The target was a nuclear transport factor 2 family protein: MNSSPNELKLTIPTGCDNAPRKQIIIDFTVAILTRQNEVINEYADESIIWFQLKDNTKLEGRNALISTLYKEDREIASALEIYQVITHGKFASINGLMLLANGLKIDFCDVYIFSSAAKSGKIKEIKSYRI

The starting nanobody, numbered sequentially along its chain, was: EVQLVESGGRLVRTGGSLRLSCAASGRTSSTKTMGWFRQAPGKEREVVAAIRLKSGSTWHADFVKGRFTISRDNAKNTVYLQMNSLKPEDTAVYYCAATKYFVLTGNPDYWGQGTQVTVSS

Modelled complex:
């Protein structure tokens, strides 16, 4: 039922090696695509809000986020090409290209807000743009 | 950086057992996940098993589930692959890999030199 992490071809840009917050949002993006609930629970605030702006959908809470990953009609990603990861204070963004198993390509940008700039900060909000 | 050294690969009979070891050294504190890949002649390298070093959570590919078990000894910076009920199709070079990311797939940051496992009929 769950997507295997080894089915996702992952391309990561240079410059993330010594950037723990960039590594966190890369890991979170992959966890969403591959349903890695342990990673989601580790990094997401319990009251996280996920805005899926293409569909004008608002998911409230970590459980709602996880539940949406298991919807029967959800398409499986086969590759993730990350172009840029930018972090500043409690804000971050990641953009790139998702290749779906059906051959469809989706350009995306996800904008993150963390609960604080500190290492212990959790992801409190994500705004997802898809084209 | 991180160096990975595998050991334990050898010739075994079908149905036999074997334990592979991977010792990590160097700047291991940034490593989140370690695991094993294998590559049979003429085939692409494929992930076999992975373990998250902090939590100990494991993942095994479907083709080895129930037969192989990944484990760790954090005090020794060592990861193991216990291989039981071996089949000729398990014949491959087994590579240890490590990454600073949560998932091992695609592009691990570090690779070992590999250890040959051969399973005879």
């Amino acid at each position: 039922m769950n997507s295997s992490p080894n089915e996702l071809k992952l391309t990561i840009p240079t410059g993330c090696d010594n950037a723990p917050r960039k590594q966190i949002i890369i890991d979170f993006t992959v966890a969403i695509l591959t349903r890695q609930n342990e990673v989601i629970n580790e990094y997401a605030d319990e009251s996280i809000i996920w805005f899926q702006l293409k569909d004008n959908t608002k998911l409230e809470g970590r459980n709602a986020l996880i539940s949406t990953l298991y919807k029967e009609d959800r398409e499986i990603a086969s590759a993730l090409e990350i172009y840029q990861v930018i972090t500043h204070g409690k804000f971050a963004s990641i953009n790139g290209l998702m290749l779906l198993a059906n051959g469809l390509k989706i350009d995306f940008c996800d904008v993150y807000i963390f609960s604080s700039a500190a290492k212990s900060g959790k992801i409190k909000e994500i705004k997802s743009y898809r084209i | 950086e991180v160096q990975l050294v595998e050991s334990g690969g050898r010739l075994v009979r079908t149905g036999g057992s074997l334990r592979l070891s991977c010792a990590a050294s160097g700047r291991t504190s940034s490593t989140k996940t370690m695991g094993w890949f294998r590559q049979a002649p003429g085939k692409e390298r494929e992930v076999v098993a992975a373990i998250r070093l902090k939590s100990g959570s494991t993942w095994h590919a479907d083709f080895v589930k129930g037969r192989f078990t990944i484990s760790r000894d954090n005090a020794k910076n060592t990861v193991y692959l216990q291989m039981n009920s071996l089949k000729p199709e398990d014949t491959a070079v087994y590579y240890c890999a490590a990454t600073k990311y949560f998932v091992l797939t695609g592009n691990p940051d570090y690779w070992g030199q590999g250890t040959q496992v051969t399973v005879s009929s």

Every structure and binding outcome here is a computer prediction, and none was measured.

## Variant 1: position 104

We began in the binder's CDR3 loop, with leucine 104 to isoleucine. The leucine had no consistent contact with the target.

Computed binding went up, making this the baseline. The nanobody shifted, and Ile104 lay against target Pro5, with a backbone hydrogen bond to Gln36. Isoleucine branches closer to the backbone than leucine, which may have favored a better-fitting loop shape.

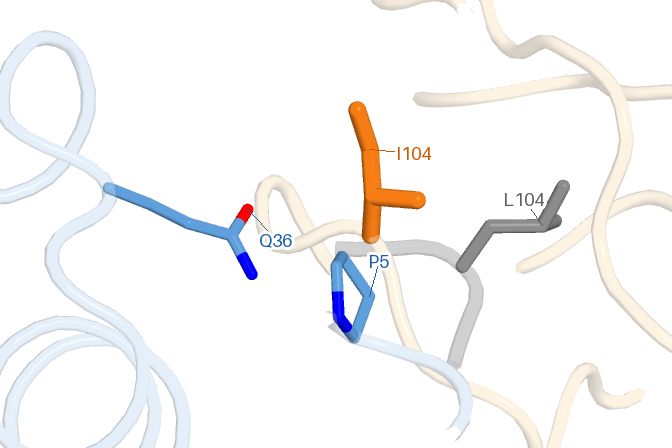
Leucine 104 to isoleucine, with the old side chain (gray) overlaid on the new pose, the new one orange, and target Pro5 and Gln36 blue. Only one of the repeated predictions is pictured each time, with dashes for its possible hydrogen bonds; some don't hold up in repeat predictions, and the text doesn't count them.

## Variant 2: positions 57 and 101

Next came serine 57 to threonine, in CDR2, and tyrosine 101 to isoleucine, in CDR3. The serine had hydrogen-bonded to target Glu38, while the tyrosine rested against Ile12 and the helical residues Gln23, Ile26 and Asp27.

This was expected to be a weaker binder. Thr57 touched Glu38 without the hydrogen bond, binder Arg52 and Ser55 lost their bonds to it, and Ile101 only grazed the target. Either replacement could have been responsible.

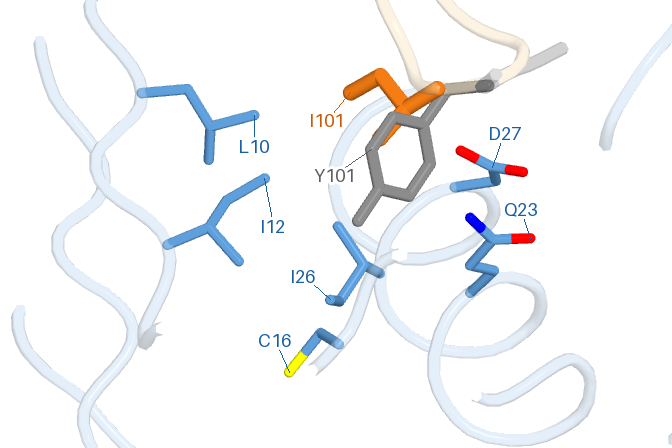
Tyrosine 101 to isoleucine, near target Ile12, Gln23, Ile26 and Asp27.

## Variant 3: positions 102 and 105

Now consider phenylalanine 102 to tyrosine with threonine 105 to isoleucine, both in CDR3. The phenylalanine had leaned on target Val39, Glu42 and Tyr43, its backbone bonded to Asp27. The threonine had merely brushed Pro5, Leu10 and Val30.

Computed binding rose, and both replacements entered the baseline. Tyr102 hydrogen-bonded to target Glu38, and Ile105 settled against Leu10. The added hydroxyl, the hydrophobic pairing, or both may have helped.

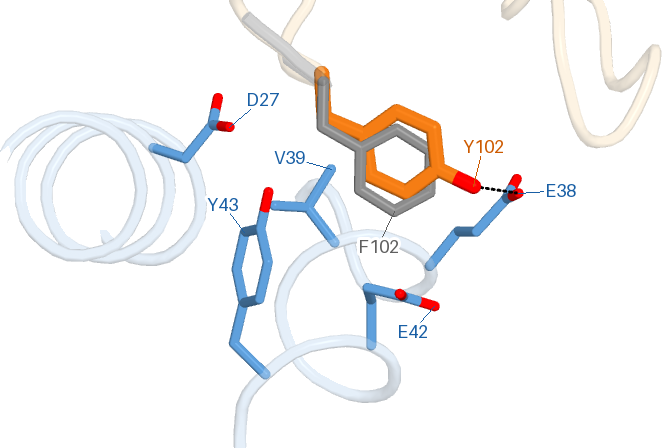
Phenylalanine 102 to tyrosine, beside target Glu38, Val39 and Glu42.

## Variant 4: positions 104 and 105

Here isoleucine 104 to leucine accompanied isoleucine 105 to serine. The old residues had supplied, respectively, the backbone bond to target Gln36 and the contact with Leu10.

Computed binding went down. In a shifted pose, both new residues met target Asn6, and Ser105 bonded to the Leu8 backbone. These contacts apparently did not repay the losses, which included binder Lys100's salt bridge to target Asp17.

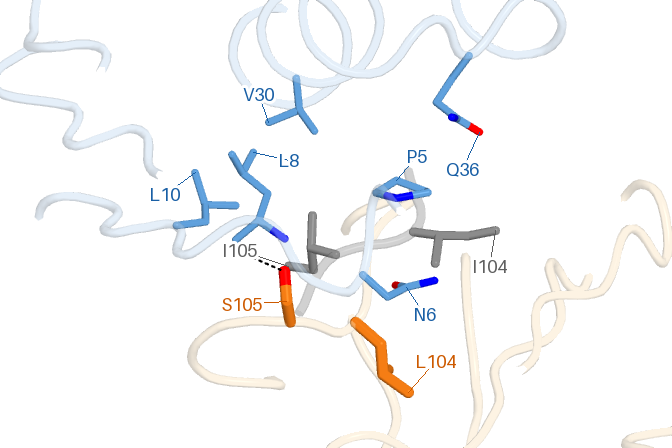
Isoleucine 104 to leucine and isoleucine 105 to serine, with target Asn6, Leu8, Leu10 and Gln36.

## Variant 5: position 101

What about tyrosine 101 to methionine alone? The ring had spanned target Ile12, Gln23, Ile26 and Asp27.

The prediction was a weaker binder. Met101 reached only Leu10 and Asp27, while binder Ser55, Ser57 and Tyr102 lost their hydrogen bonds to target Glu38. A flexible chain probably could not stand in for the broad ring.

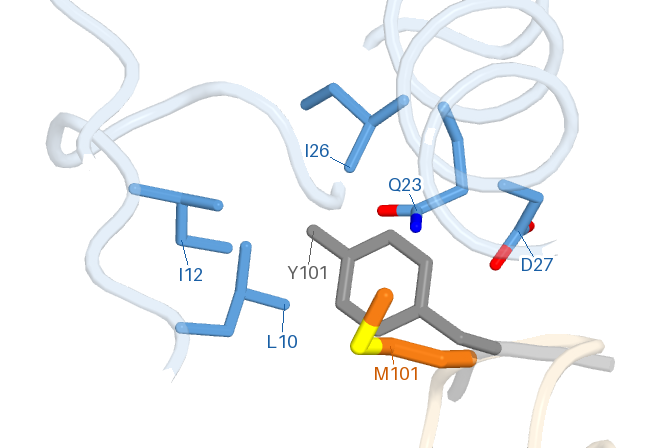
Tyrosine 101 to methionine, among target Leu10, Ile12, Ile26 and Asp27.

## Variant 6: positions 57 and 101

Serine 57 to aspartate was paired with tyrosine 101 to valine. That changed a hydrogen-bond partner of target Glu38, and the ring lying against Ile12 and the helix.

Computed binding fell sharply, and no reliable bound arrangement emerged. Aspartate might have been repelled by Glu38, and valine might have left a gap, but we cannot separate the two.

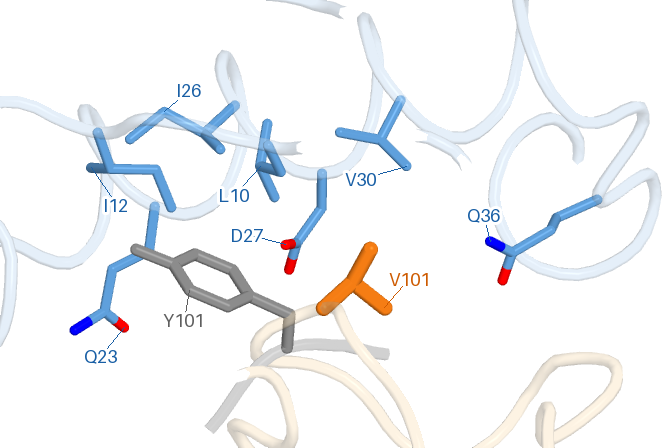
Tyrosine 101 to valine, with target Ile12, Gln23, Ile26 and Asp27.

## Variant 7: positions 102 and 107

Then came tyrosine 102 to phenylalanine and, further along CDR3, asparagine 107 to leucine. The tyrosine had bonded to target Glu38, and the asparagine had touched Leu10 and bonded to its backbone.

A much weaker binder was expected. Phe102 still lay along the helix and Leu107 found target Ile12, but neither side chain could hydrogen-bond. Losing those polar links was a plausible cause.

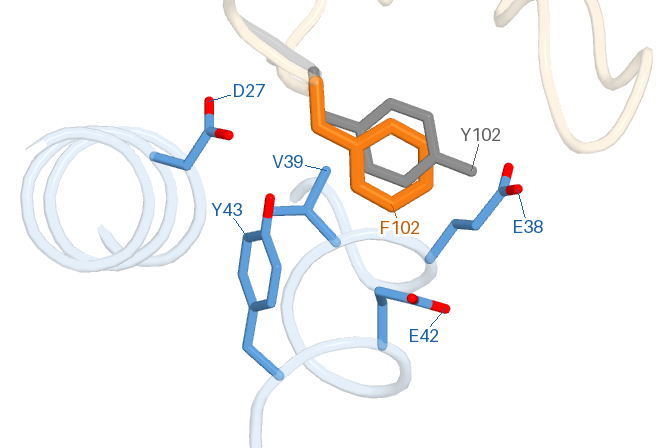
Tyrosine 102 to phenylalanine, alongside target Glu38, Val39, Glu42 and Tyr43.

## Variant 8: positions 55 and 102

Take serine 55 to threonine, in CDR2, with tyrosine 102 to leucine. Both old side chains had hydrogen-bonded to target Glu38.

Computed binding stayed about level, and the baseline was kept. Thr55 only skimmed Glu38, while Leu102 retained the backbone bond to target Asp27 and covered Val39, Glu42 and Tyr43. So position 102 seemed able to manage without a ring.

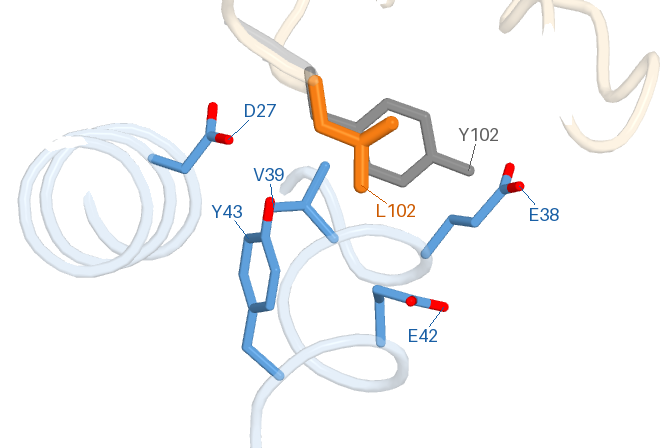
Tyrosine 102 to leucine, near target Asp27, Val39, Glu42 and Tyr43.

## Variant 9: positions 57 and 106

This variant combined serine 57 to histidine with glycine 106 to valine. The serine had bonded to target Glu38, and the CDR3 glycine had paired backbone to backbone with Leu8.

Computed binding dropped steeply, leaving no trustworthy pose. Valine may have crowded the close approach of the backbones, or histidine may have been too bulky beside Glu38.

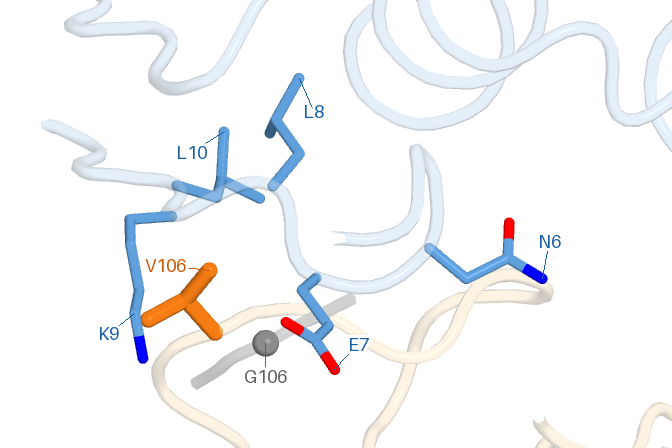
Glycine 106 to valine, overlaid on the earlier pose, along target Asn6 through Leu10.

## Variant 10: position 104

Isoleucine 104 to leucine was then tried by itself. The isoleucine's one steady contact had been its backbone bond to target Gln36.

Computed binding went far down. Leu104 held no lasting contact, and binder Tyr102, Val103 and Ile105 lost links to target Glu38, Ala31 and Leu10, respectively. Moving one methyl group apparently unsettled the surrounding loop.

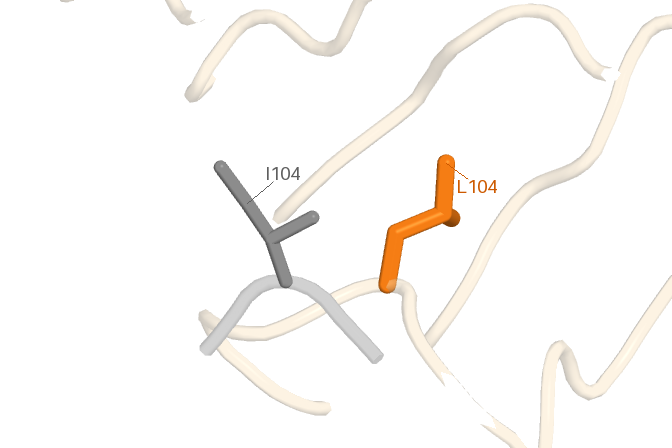
Isoleucine 104 to leucine, with the old binder overlaid on the new pose and no target residue near enough to draw.

## Variant 11: position 101

With tyrosine 101 to proline, we returned to the ring that lay on target Ile12, Gln23, Ile26 and Asp27.

The variant was expected to bind far more weakly. Pro101 made only glancing contacts, and neighboring Tyr102 lost its hold on target Glu38 and Glu42. Proline probably filled too little space and may also have bent the loop.

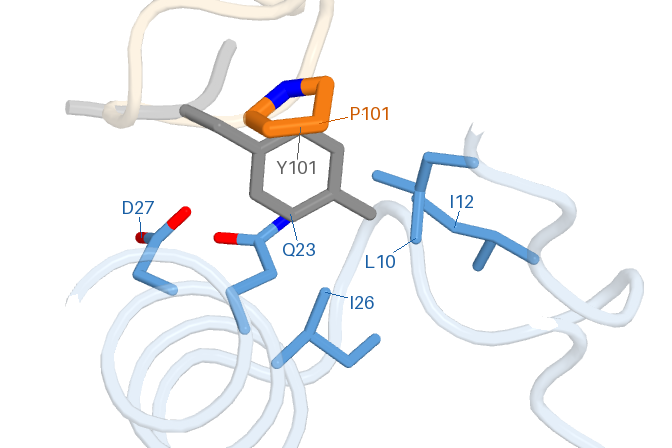
Tyrosine 101 to proline, beside target Leu10, Ile12 and Asp27.

## Variant 12: positions 101 and 104

Tyrosine 101 to histidine came with isoleucine 104 to leucine. The tyrosine had covered the patch around target Ile26, and the isoleucine's backbone had bonded to Gln36.

There was a large fall in computed binding, and the nanobody could not be placed reliably. Because the leucine alone had been so costly, this said little about histidine.

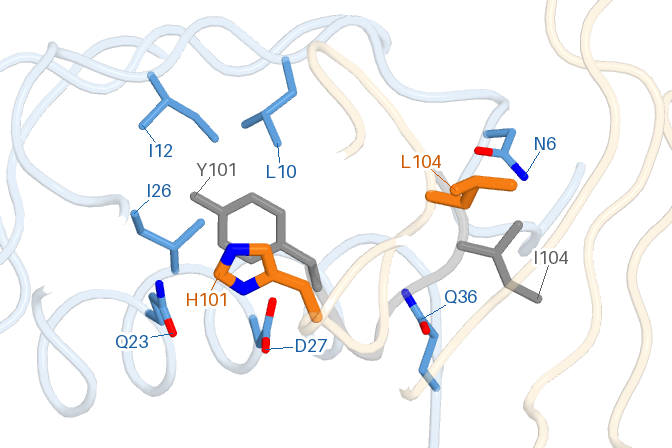
Tyrosine 101 to histidine and isoleucine 104 to leucine, with target Asn6, Ile26, Asp27 and Gln36.

## Variant 13: positions 100 and 103

Next were lysine 100 to isoleucine and valine 103 to tyrosine, in CDR3. The lysine had touched target Gln23 and formed a salt bridge with Asp17. The valine had nestled among Asp27, Val30, Ala31, Gln36 and Val39.

Computed binding plunged, with no dependable pose to inspect. The lost charge pair could explain that, as could a large ring in a valine-sized hollow.

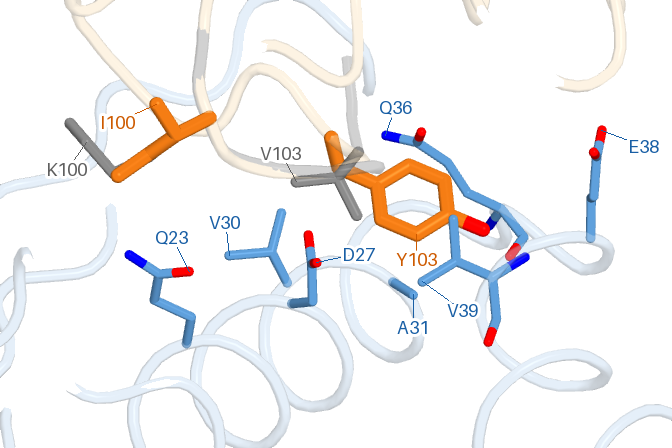
Lysine 100 to isoleucine and valine 103 to tyrosine, overlaid on the earlier pose, near target Gln23, Val30, Ala31 and Val39.

## Variant 14: positions 99 and 102

Consider threonine 99 to serine with tyrosine 102 to lysine. The CDR3 threonine had no regular target partner, while the tyrosine had bonded to Glu38 and rested on Val39 and Glu42.

This was expected to be a stronger binder, and it became the baseline. Lys102 kept the backbone bond to target Asp27 and formed a salt bridge with Glu42. A positive charge plausibly suited this acidic helix, although Ser99, still without steady contact, could have contributed indirectly.

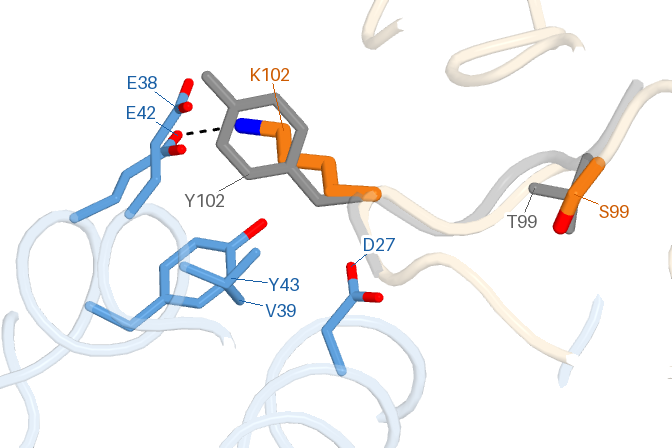
Threonine 99 to serine and tyrosine 102 to lysine, with target Asp27, Glu38 and Glu42.

## Variant 15: position 104

On this baseline came isoleucine 104 to leucine. Here the isoleucine had touched target Asn6 as well as bonding to Gln36.

Computed binding went down heavily. Yet Leu104 kept that backbone bond and lay against target Pro5, so the contacts did not explain the size of the loss. An effect on loop shape remained possible.

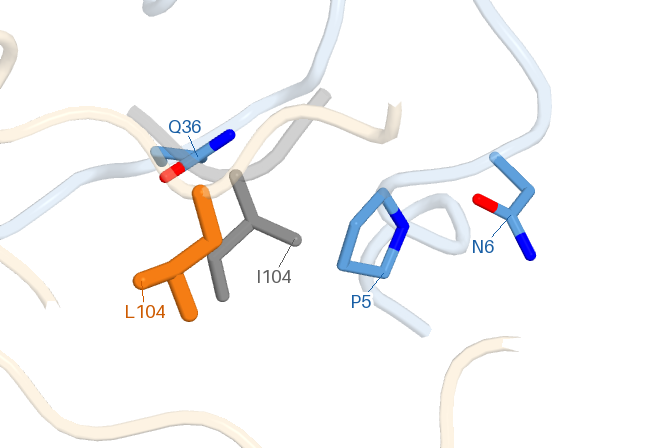
Isoleucine 104 to leucine, beside target Pro5, Asn6 and Gln36.

## Variant 16: position 101

Tyrosine 101 to serine exchanged the ring on target Ile12, Gln23, Ile26 and Asp27 for a short hydroxyl-bearing side chain.

The prediction was a far weaker binder. Ser101 hydrogen-bonded to Asp27, but the pose moved and binder Val103 lost its backbone bond to that residue. A hydroxyl alone seemed a poor substitute for the ring's surface.

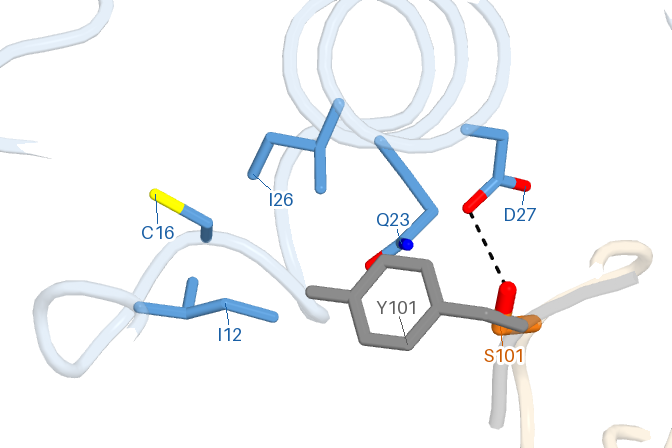
Tyrosine 101 to serine, near target Ile12, Gln23, Ile26 and Asp27.

## Variant 17: position 107

Now take asparagine 107 to lysine. The asparagine had lain against target Lys9 and Leu10, hydrogen-bonding to the latter's backbone.

Computed binding declined. Lys107 found no stable partner, perhaps because it lacked the short amide that fitted this strand, or because target Lys9 repelled it.

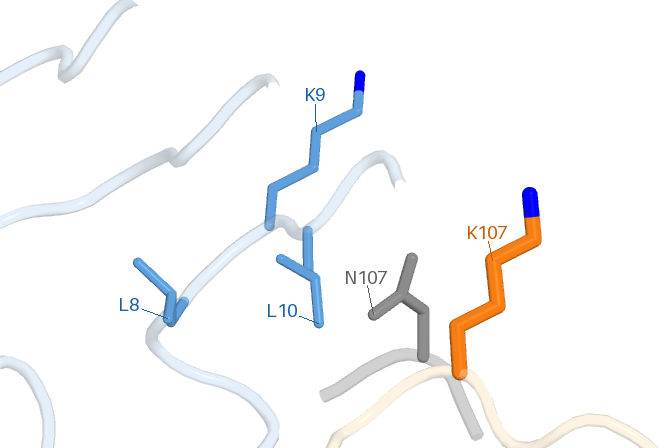
Asparagine 107 to lysine, alongside target Leu8, Lys9 and Leu10.

## What the predictions favored

The best design was variant 14, expected to be a far stronger binder than the start. It carried threonine 99 to serine, phenylalanine 102 to lysine, leucine 104 to isoleucine and threonine 105 to isoleucine.

Its sequence was: EVQLVESGGRLVRTGGSLRLSCAASGRTSSTKTMGWFRQAPGKEREVVAAIRLKSGSTWHADFVKGRFTISRDNAKNTVYLQMNSLKPEDTAVYYCAASKYKVIIGNPDYWGQGTQVTVSS

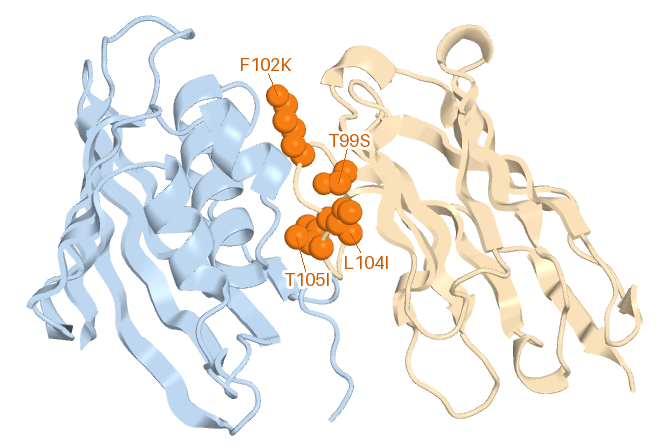
The final complex, with the target pale blue, the binder pale orange and the replaced side chains as orange spheres.

CDR3 carried most of this confidently modelled interface. The clearest preferences, each isolated by single replacements, were tyrosine's broad ring at binder position 101, isoleucine over leucine at 104, and asparagine's amide at 107.

Paired replacements gave more tentative support to lysines at 100 and 102, facing target Asp17 and Glu42, though 102 accepted several side chains. They also pointed to a compact valine at 103, a hydrophobic residue at 105 and glycine at 106. In CDR2, Arg52 and the small hydroxyls of Ser55 and Ser57 held target Glu38.

The predictions argued against smaller or flexible side chains at 101, leucine at 104 and lysine at 107, and less certainly against bulk at 57, 103 or 106 and a negative charge facing target Glu38.